Designing a minibinder against a FixG domain protein

The target is the FixG C-terminal immunoglobulin-like domain-containing protein from Altibacter.

Target sequence: MFSSQIIAQNCNSELKVLKNRNARSVAENDGTQFTFQLINNATSAQTYTIRTEMSNKVFKVKGKVPKRLGPNQNLTRTVLKNRAQIQYITVPAGATVTFQVQVTVPPNTPVNHWGGIDVTATSDMCPNNNISTLLRLYVSDASAE

Starting binder: DDPYNRVSAENFLDMIADYDRALRARGYSRRQRRRMLLRRVLRLAGDLYRQEFFERFGFTEDD

Predicted complex (target, then binder):
């Protein structure tokens, strides 16, 4: 019997967006937050490093998106827990911890464009592997008709 | 490019609610916002989530 724990790529860990709400729409010069659940299913405590990176993935809603209109690459991201910026989270064995990723839209960000954000958690027990979730943000022009 | 990389109906409608909130914060009237929401839904998804959108946002076929 082949077991995924022999491969142990995620160290019995899960990274989920609360209520599977991984897409938001934000007006120019505004912001939003995504709430994550970080789940440690292992038998020992794990300390995770949380990182965010802009994704180059292109999102389609209706038909093709022209390649030259690529996704936004300049969204501001901050990892928060209890309203404090953090980089590391220790989760006890079998526990779940929540944290937030705050995303803000700087001035002059292209509107009517998608942005993708890869949120990655890497356990100190599996430093060569990580788990990630893609966030999707549509930057709206709230003043356009 | 992955043509299946789209949001769920529930998440899409939440995004439309995000837009409505942004428009309200900018002082648009309810009538203005309803027209703008419908336009955004049609632009982004066509008829894909039309019934779900109408139900959630209180539209009728008269709109």
């Amino acid at each position: 019997m082949f077991s995924s724990q022999i491969i142990a790529q995620n160290c019995n860990s899960e990274l989920k967006v609360l209520k599977n709400r991984n897409a938001r729409s934000v007006a120019e010069n505004d912001g939003t937050q995504f709430t994550f659940q970080l789940i440690n299913n292992a038998t020992s405590a794990q300390t995770y490093t949380i990182r965010t990176e802009m994704s180059n993935k292109v999102f389609k809603v209706k038909g093709k998106v022209p390649k030259r209109l690529g996704p936004n690459q300049n969204l501001t991201r901050t990892v928060l827990k209890n309203r404090a910026q953090i980089q590391y989270i220790t989760v006890p064995a079998g526990a779940t911890v929540t944290f937030q990723v705050q995303v803000t839209v700087p001035p002059n960000t292209p509107v009517n464009h998608w942005g993708g954000i890869d949120v990655t958690a890497t356990s100190d027990m599996c430093p060569n592997n990580n788990i990630s979730t893609l966030l999707r943000l549509y930057v709206s022009d709230a003043s356009a008709e | 490019d992955d043509p299946y990389n789209r949001v769920s109906a529930e998440n899409f409608l939440d995004m439309i609610a995000d837009y409505d909130r942004a428009l309200r914060a900018r002082g648009y009237s309810r009538r203005q916002r309803r027209r703008m929401l419908l336009r955004r839904v049609l632009r982004l998804a066509g008829d894909l989530y039309r019934q779900e959108f109408f139900e959630r946002f209180g539209f009728t076929e008269d709109d």

Every structure and binding effect described here is predicted by computation rather than measured.

Trial 1. N11L+L44E is predicted to impair binding. In the starting design, our incumbent, binder Asn11 rests against target Arg21 and hydrogen-bonds to the backbone of Asn22 and Ala23, while binder Leu44 lies against target Tyr138. A leucine side chain cannot make those hydrogen bonds, and glutamate brings charge to a nonpolar contact. Either could explain the loss, but the variant has no reliable placement on the target.

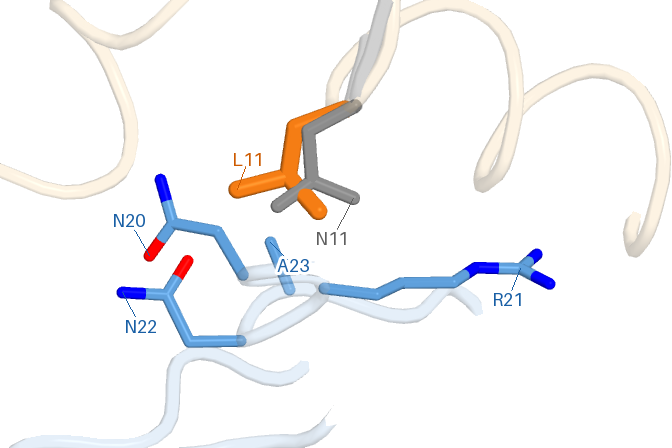
N11L overlaid on the earlier pose, with the old side chain gray, the new one orange and target Asn20, Arg21, Asn22 and Ala23 blue. These views use one predicted model apiece and draw its polar contacts as dashes; the text counts only contacts that most of the models share.

Trial 2. Swapping in D14Q+L42Y is expected to give a weaker binder. Binder Asp14, on helix 1, forms a salt bridge with target Arg21, whereas binder Leu42, on helix 2, has no lasting contact. The new complex is uncertain, but losing the negative charge at position 14 is the likelier cause.

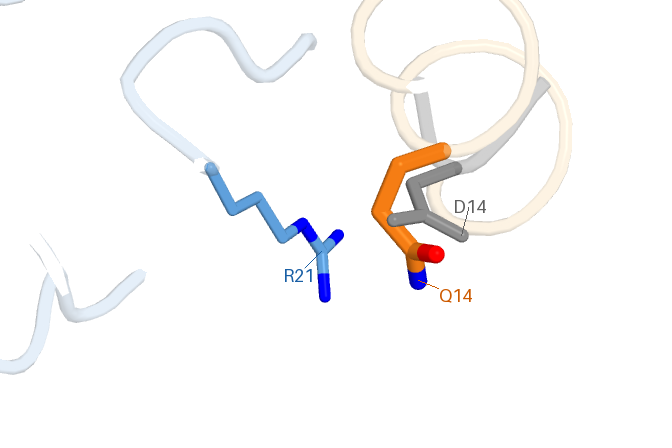
D14Q beside target Arg21.

Trial 3. For N11L+D18W, the predicted call is worse. Binder Asp18, on helix 1, forms salt bridges with target Arg21 and Arg24 and hydrogen-bonds to the backbone of Ser25. Tryptophan is bulky and uncharged, a poor substitute in this basic patch. No dependable pose emerges, and since the binder also loses Asn11, the two effects cannot be separated.

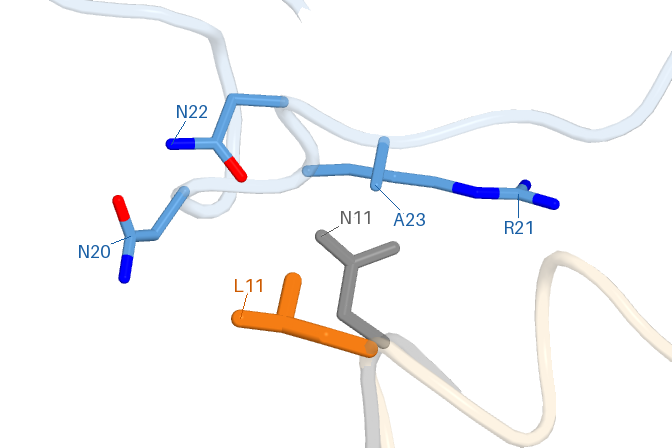
N11L overlaid on the earlier pose, near target Asn20 through Ala23.

Trial 4. With N5W+V7W, modelled binding weakens. Both positions lie in the binder's opening loop, where Asn5 grazes target Val58, Phe59, Lys60 and Arg136, and binder Val7 brushes target Ala23 and Arg136. Two large rings may be hard to accommodate here, though the variant's position is too uncertain to show a clash.

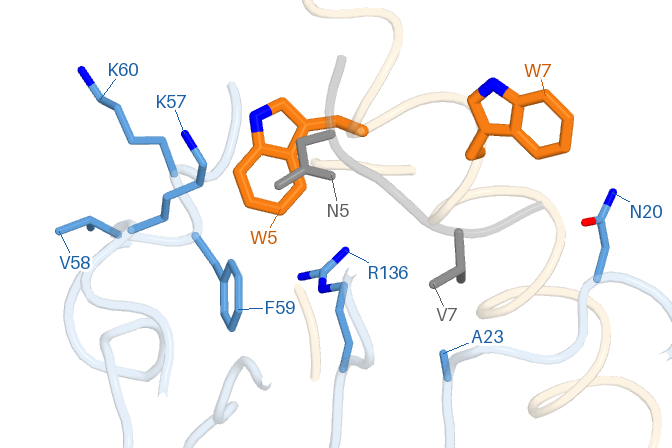
N5W+V7W among target residues including Ala23, Phe59 and Arg136.

Trial 5. N11W+A22F enters as a predicted regression from the incumbent. Binder Asn11 loses the compact amide suited to the target backbone, and binder Ala22, which only skims target Ala27, gains a ring. Lost hydrogen bonds or crowding along helix 1 could explain why no clear binding arrangement appears.

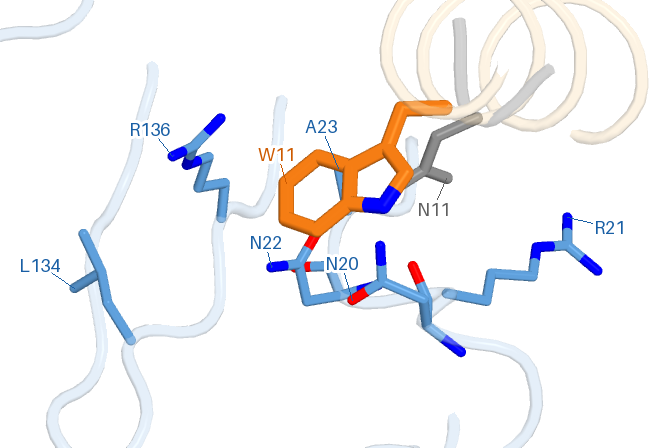
N11W overlaid on the earlier pose, near target Asn20 through Ala23, Leu134 and Arg136.

Trial 6. Relative to the incumbent, D18S+L42K is predicted to disfavor complex formation. Serine can hydrogen-bond, but it lacks the charge that pairs binder Asp18 with the target's two arginines. Since binder Leu42 makes no regular contact, position 18 is the main suspect, although there is no trustworthy pose to confirm it.

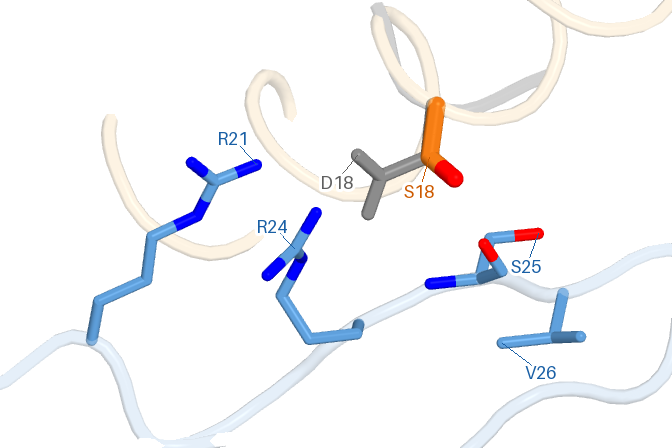
D18S overlaid on the earlier pose, near target Arg21, Arg24, Ser25 and Val26.

Trial 7. M15A+L23E probably impairs binding, according to the model. On helix 1, binder Met15 nestles against target Ala23, Arg24 and Trp114, and binder Leu23 meets target Ala142. Alanine shortens the first side chain and glutamate charges the second, so both plausibly cost nonpolar packing. The variant finds no settled position.

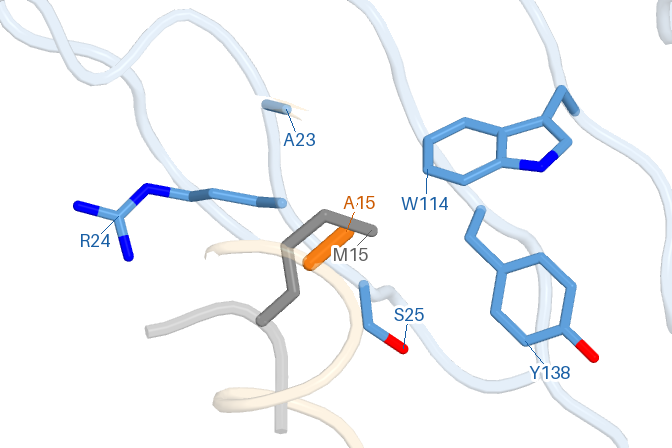
M15A with target Ala23, Arg24, Ser25, Trp114 and Tyr138.

Trial 8. Swapping in D18K+R26Q is predicted to leave the binder weaker. Lysine puts a positive charge where binder Asp18 faced two target arginines, inviting repulsion. Binder Arg26 hydrogen-bonds to the backbone of target Glu28 and touches Ala142, and the shorter glutamine may not reach them. Both explanations are inferences, as the new pose is unresolved.

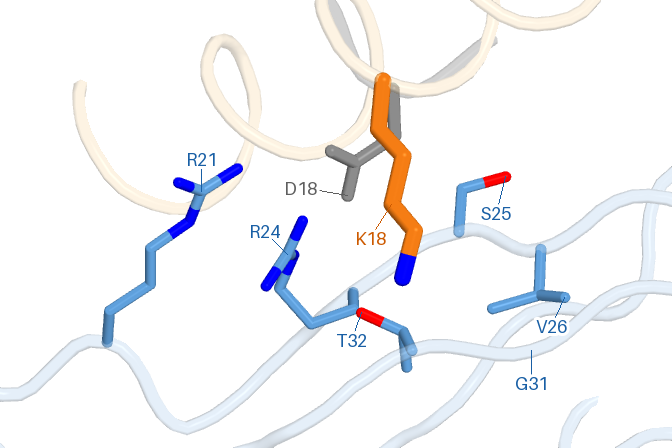
D18K overlaid on the earlier pose, with target residues including Arg21, Arg24 and Ser25.

Trial 9. For P3D+N11D, the computed call is worse. Binder Pro3 has no persistent contact. Aspartate at binder position 11 might seem suited to target Arg21, but its side chain cannot donate hydrogen bonds as asparagine does, and the variant cannot be placed reliably. Leucine, tryptophan and aspartate have all lost here, suggesting that the amide matters, though none was tried alone.

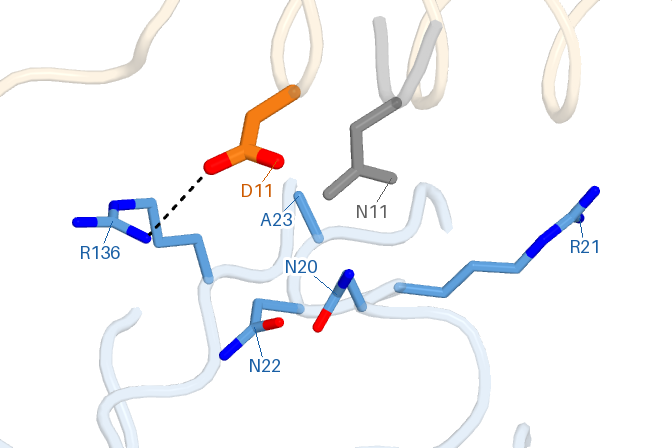
N11D with target Asn20 through Ala23 and Arg136.

Trial 10. With D14Y+L44V, predicted binding weakens. Tyrosine, like glutamine earlier, removes the charge that binder Asp14 offers target Arg21. Valine keeps binder position 44 nonpolar but may be too short to cover target Tyr138. Either could contribute, and the resulting geometry is unclear.

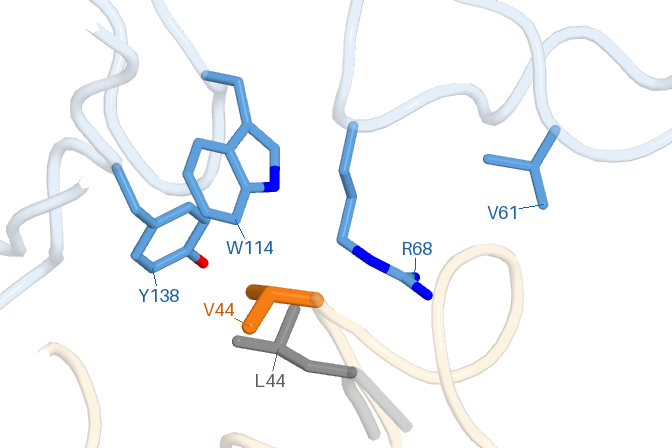
L44V with target Val61, Arg68, Trp114 and Tyr138.

Trial 11. R21Y+A45N registers as a computed step back from the incumbent. The binder's own Arg21 sits near target Arg24, so removing its charge ought to ease repulsion, while binder Ala45 only brushes target Val61 and Lys62. These contacts do not explain the loss, and the variant yields no convincing pose. The starting design remains the incumbent.

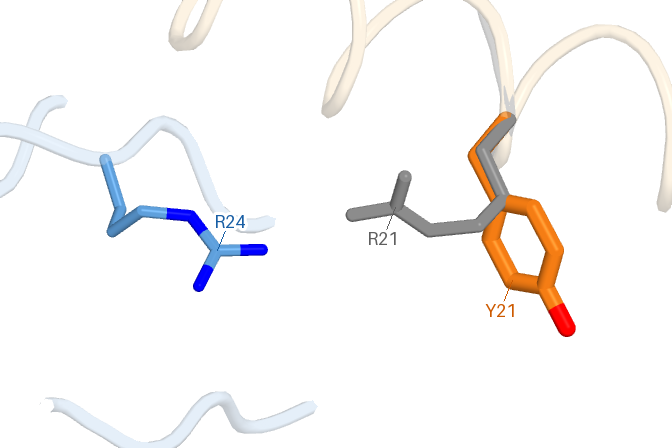
R21Y overlaid on the earlier pose, beside target Arg24.

Trial 12. Relative to the incumbent, P3G+R40M is predicted to favor complex formation by a large margin. Binder Arg40, on helix 2, lay against target Tyr138 and hydrogen-bonded to Ser140; Met40 keeps only the packing. Binder Gly3 now grazes target Arg136. The pose shifts: binder Met15 gains a backbone hydrogen bond to target Ser25, and binder Tyr19 now meets target Asp141 and hydrogen-bonds to its backbone. An uncharged, flexible side chain and a freer loop may let the binder seat better, but neither replacement is isolated. Both carry forward in the new incumbent.

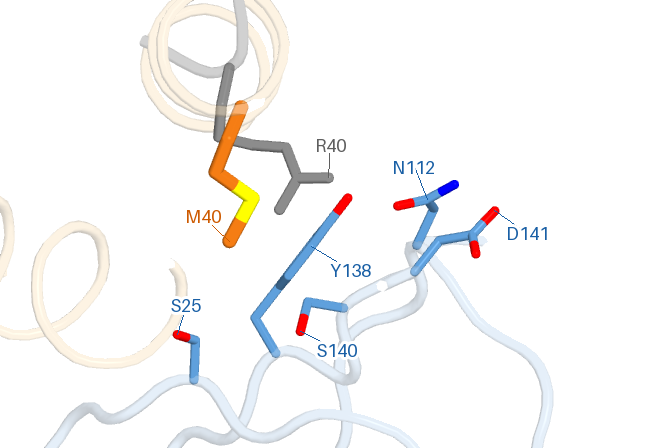
R40M with target Ser25, Asn112, Tyr138, Ser140 and Asp141.

Trial 13. D18G+Y19L is predicted to impair binding severely. In the incumbent, binder Asp18 pairs with target Arg24 and bonds to the Ser25 backbone, while binder Tyr19 engages target Ser140 and Asp141. Glycine and leucine lack the polar groups for these interactions, and glycine may also loosen helix 1. No reliable pose remains, consistent with losing hold of two target segments at once.

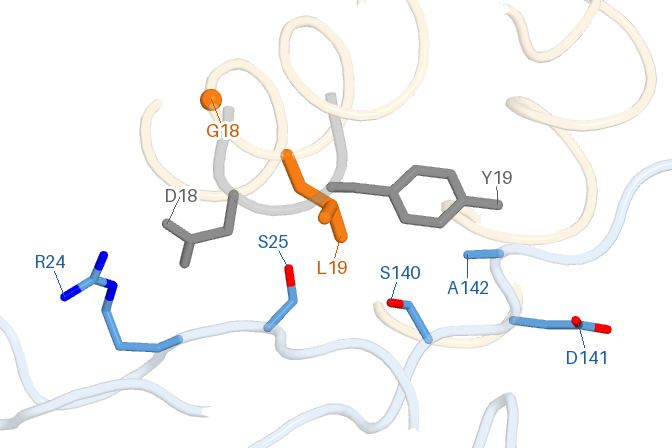
D18G+Y19L overlaid on the earlier pose, near target Arg24, Ser25 and Ser140 through Ala142.

Trial 14. Swapping in L13F+Q51E is expected to give a stronger binder. Binder position 13, on helix 1, has no lasting target contact before or after. Binder Gln51, on helix 3, touched target Val61 and hydrogen-bonded to the Lys62 backbone; Glu51 does neither. Binder Asp47 also loses its salt bridge to target Arg68 and its hydrogen bond and packing with Trp114. The contacts therefore do not explain the gain. Both replacements join the incumbent.

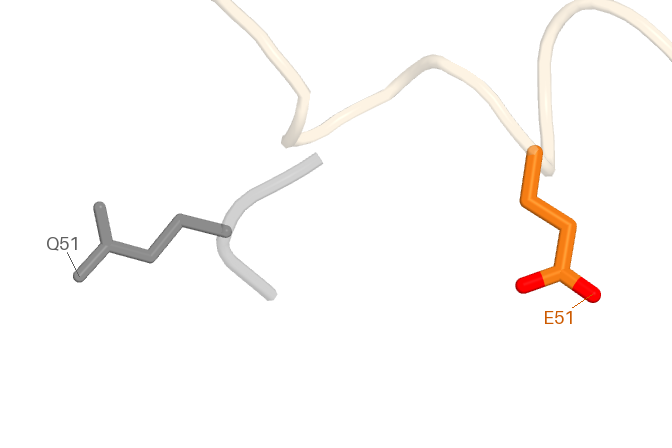
Q51E with the old binder overlaid on the new pose and no target residue close enough to draw.

Trial 15. For F54L+E55D, the predicted call is no real difference. Neither position on binder helix 3 holds a steady contact with the target before or after, which may be why shorter side chains of similar character are tolerated. The incumbent stays.

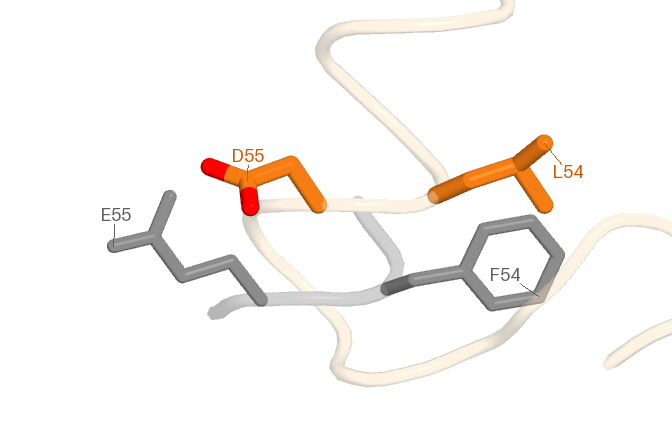
F54L+E55D, with no target residue near enough to show.

Trial 16. With Y28L+M40I, modelled binding weakens sharply. Binder Tyr28, in the loop between helices 1 and 2, lies against target Ala142 and Ala144 and hydrogen-bonds to both backbones. Leu28 retains only the packing against Ala144. Binder Ile40 still meets target Tyr138, so losing the tyrosine is the more evident cause, though isoleucine's branching may contribute. New contacts from binder Val7 to target Arg136 and from the binder's Tyr19 backbone to target Ser25 do not compensate.

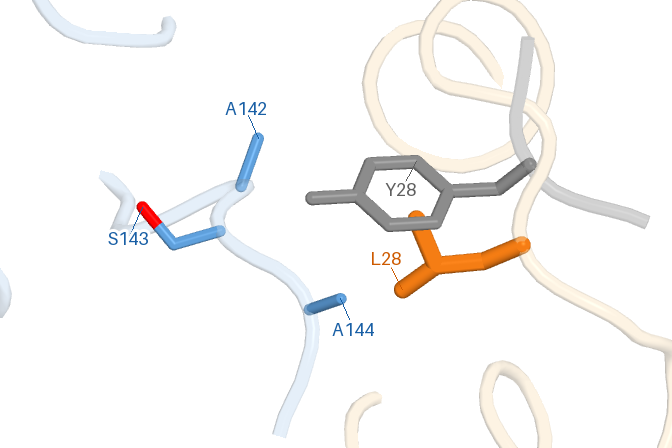
Y28L beside target Ala142, Ser143 and Ala144.

Trial 17. L42A+E55D enters as essentially unchanged from the incumbent in predicted binding. Neither binder position engages the target consistently, before or after. Tolerance of alanine suggests that Leu42 is dispensable, though it does not establish that tyrosine or lysine was harmless there. Neither replacement is kept.

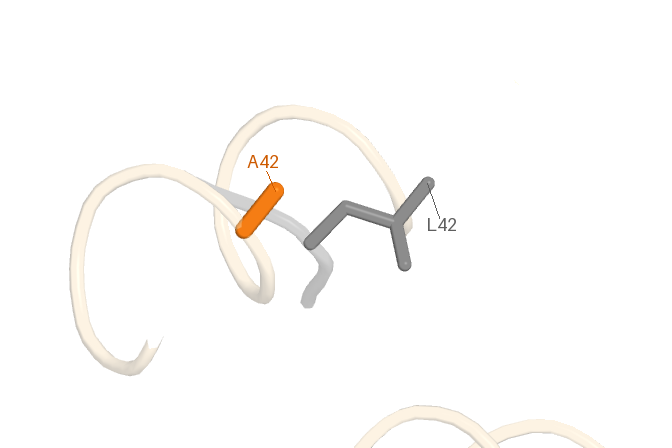
L42A, with no target residue near enough to show.

The best design overall comes from trial 14 and carries P3G+L13F+R40M+Q51E. It is predicted to bind far better than the start, with a confidently modelled interface.

Final binder: DDGYNRVSAENFFDMIADYDRALRARGYSRRQRRRMLLRMVLRLAGDLYREEFFERFGFTEDD

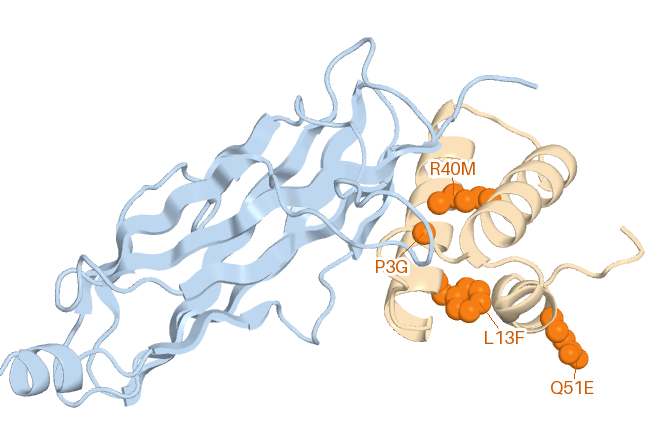
The final complex, with the target pale blue, the binder pale orange and side chains that differ from the start as orange spheres.

The predictions favor a binder that holds two stretches of this target. Along target Asn20 to Ser25, they favor an amide at binder position 11 and aspartates at 14 and 18, which pair with target Arg21 and Arg24. A long nonpolar side chain, binder Met15, links this stretch to target Trp114 and Tyr138.

Along target Tyr138 to Glu145, they favor nonpolar packing and hydrogen bonds to the backbone. Binder Met40 and Leu44 cover target Tyr138, binder Leu23 meets target Ala142, and binder Tyr19 and Tyr28 each supply both packing and hydrogen bonding. In the final model, binder Arg35 and Arg39 also pair with target Glu145, and binder Arg26 with target Asp30.

Because replacements always came in pairs, these preferences are inferences. The predictions argue against neutralizing or reversing the binder's charges at 14 and 18, replacing Asn11, trading Tyr19 or Tyr28 for leucine, shortening or charging the nonpolar contacts, and loading the opening loop with tryptophans.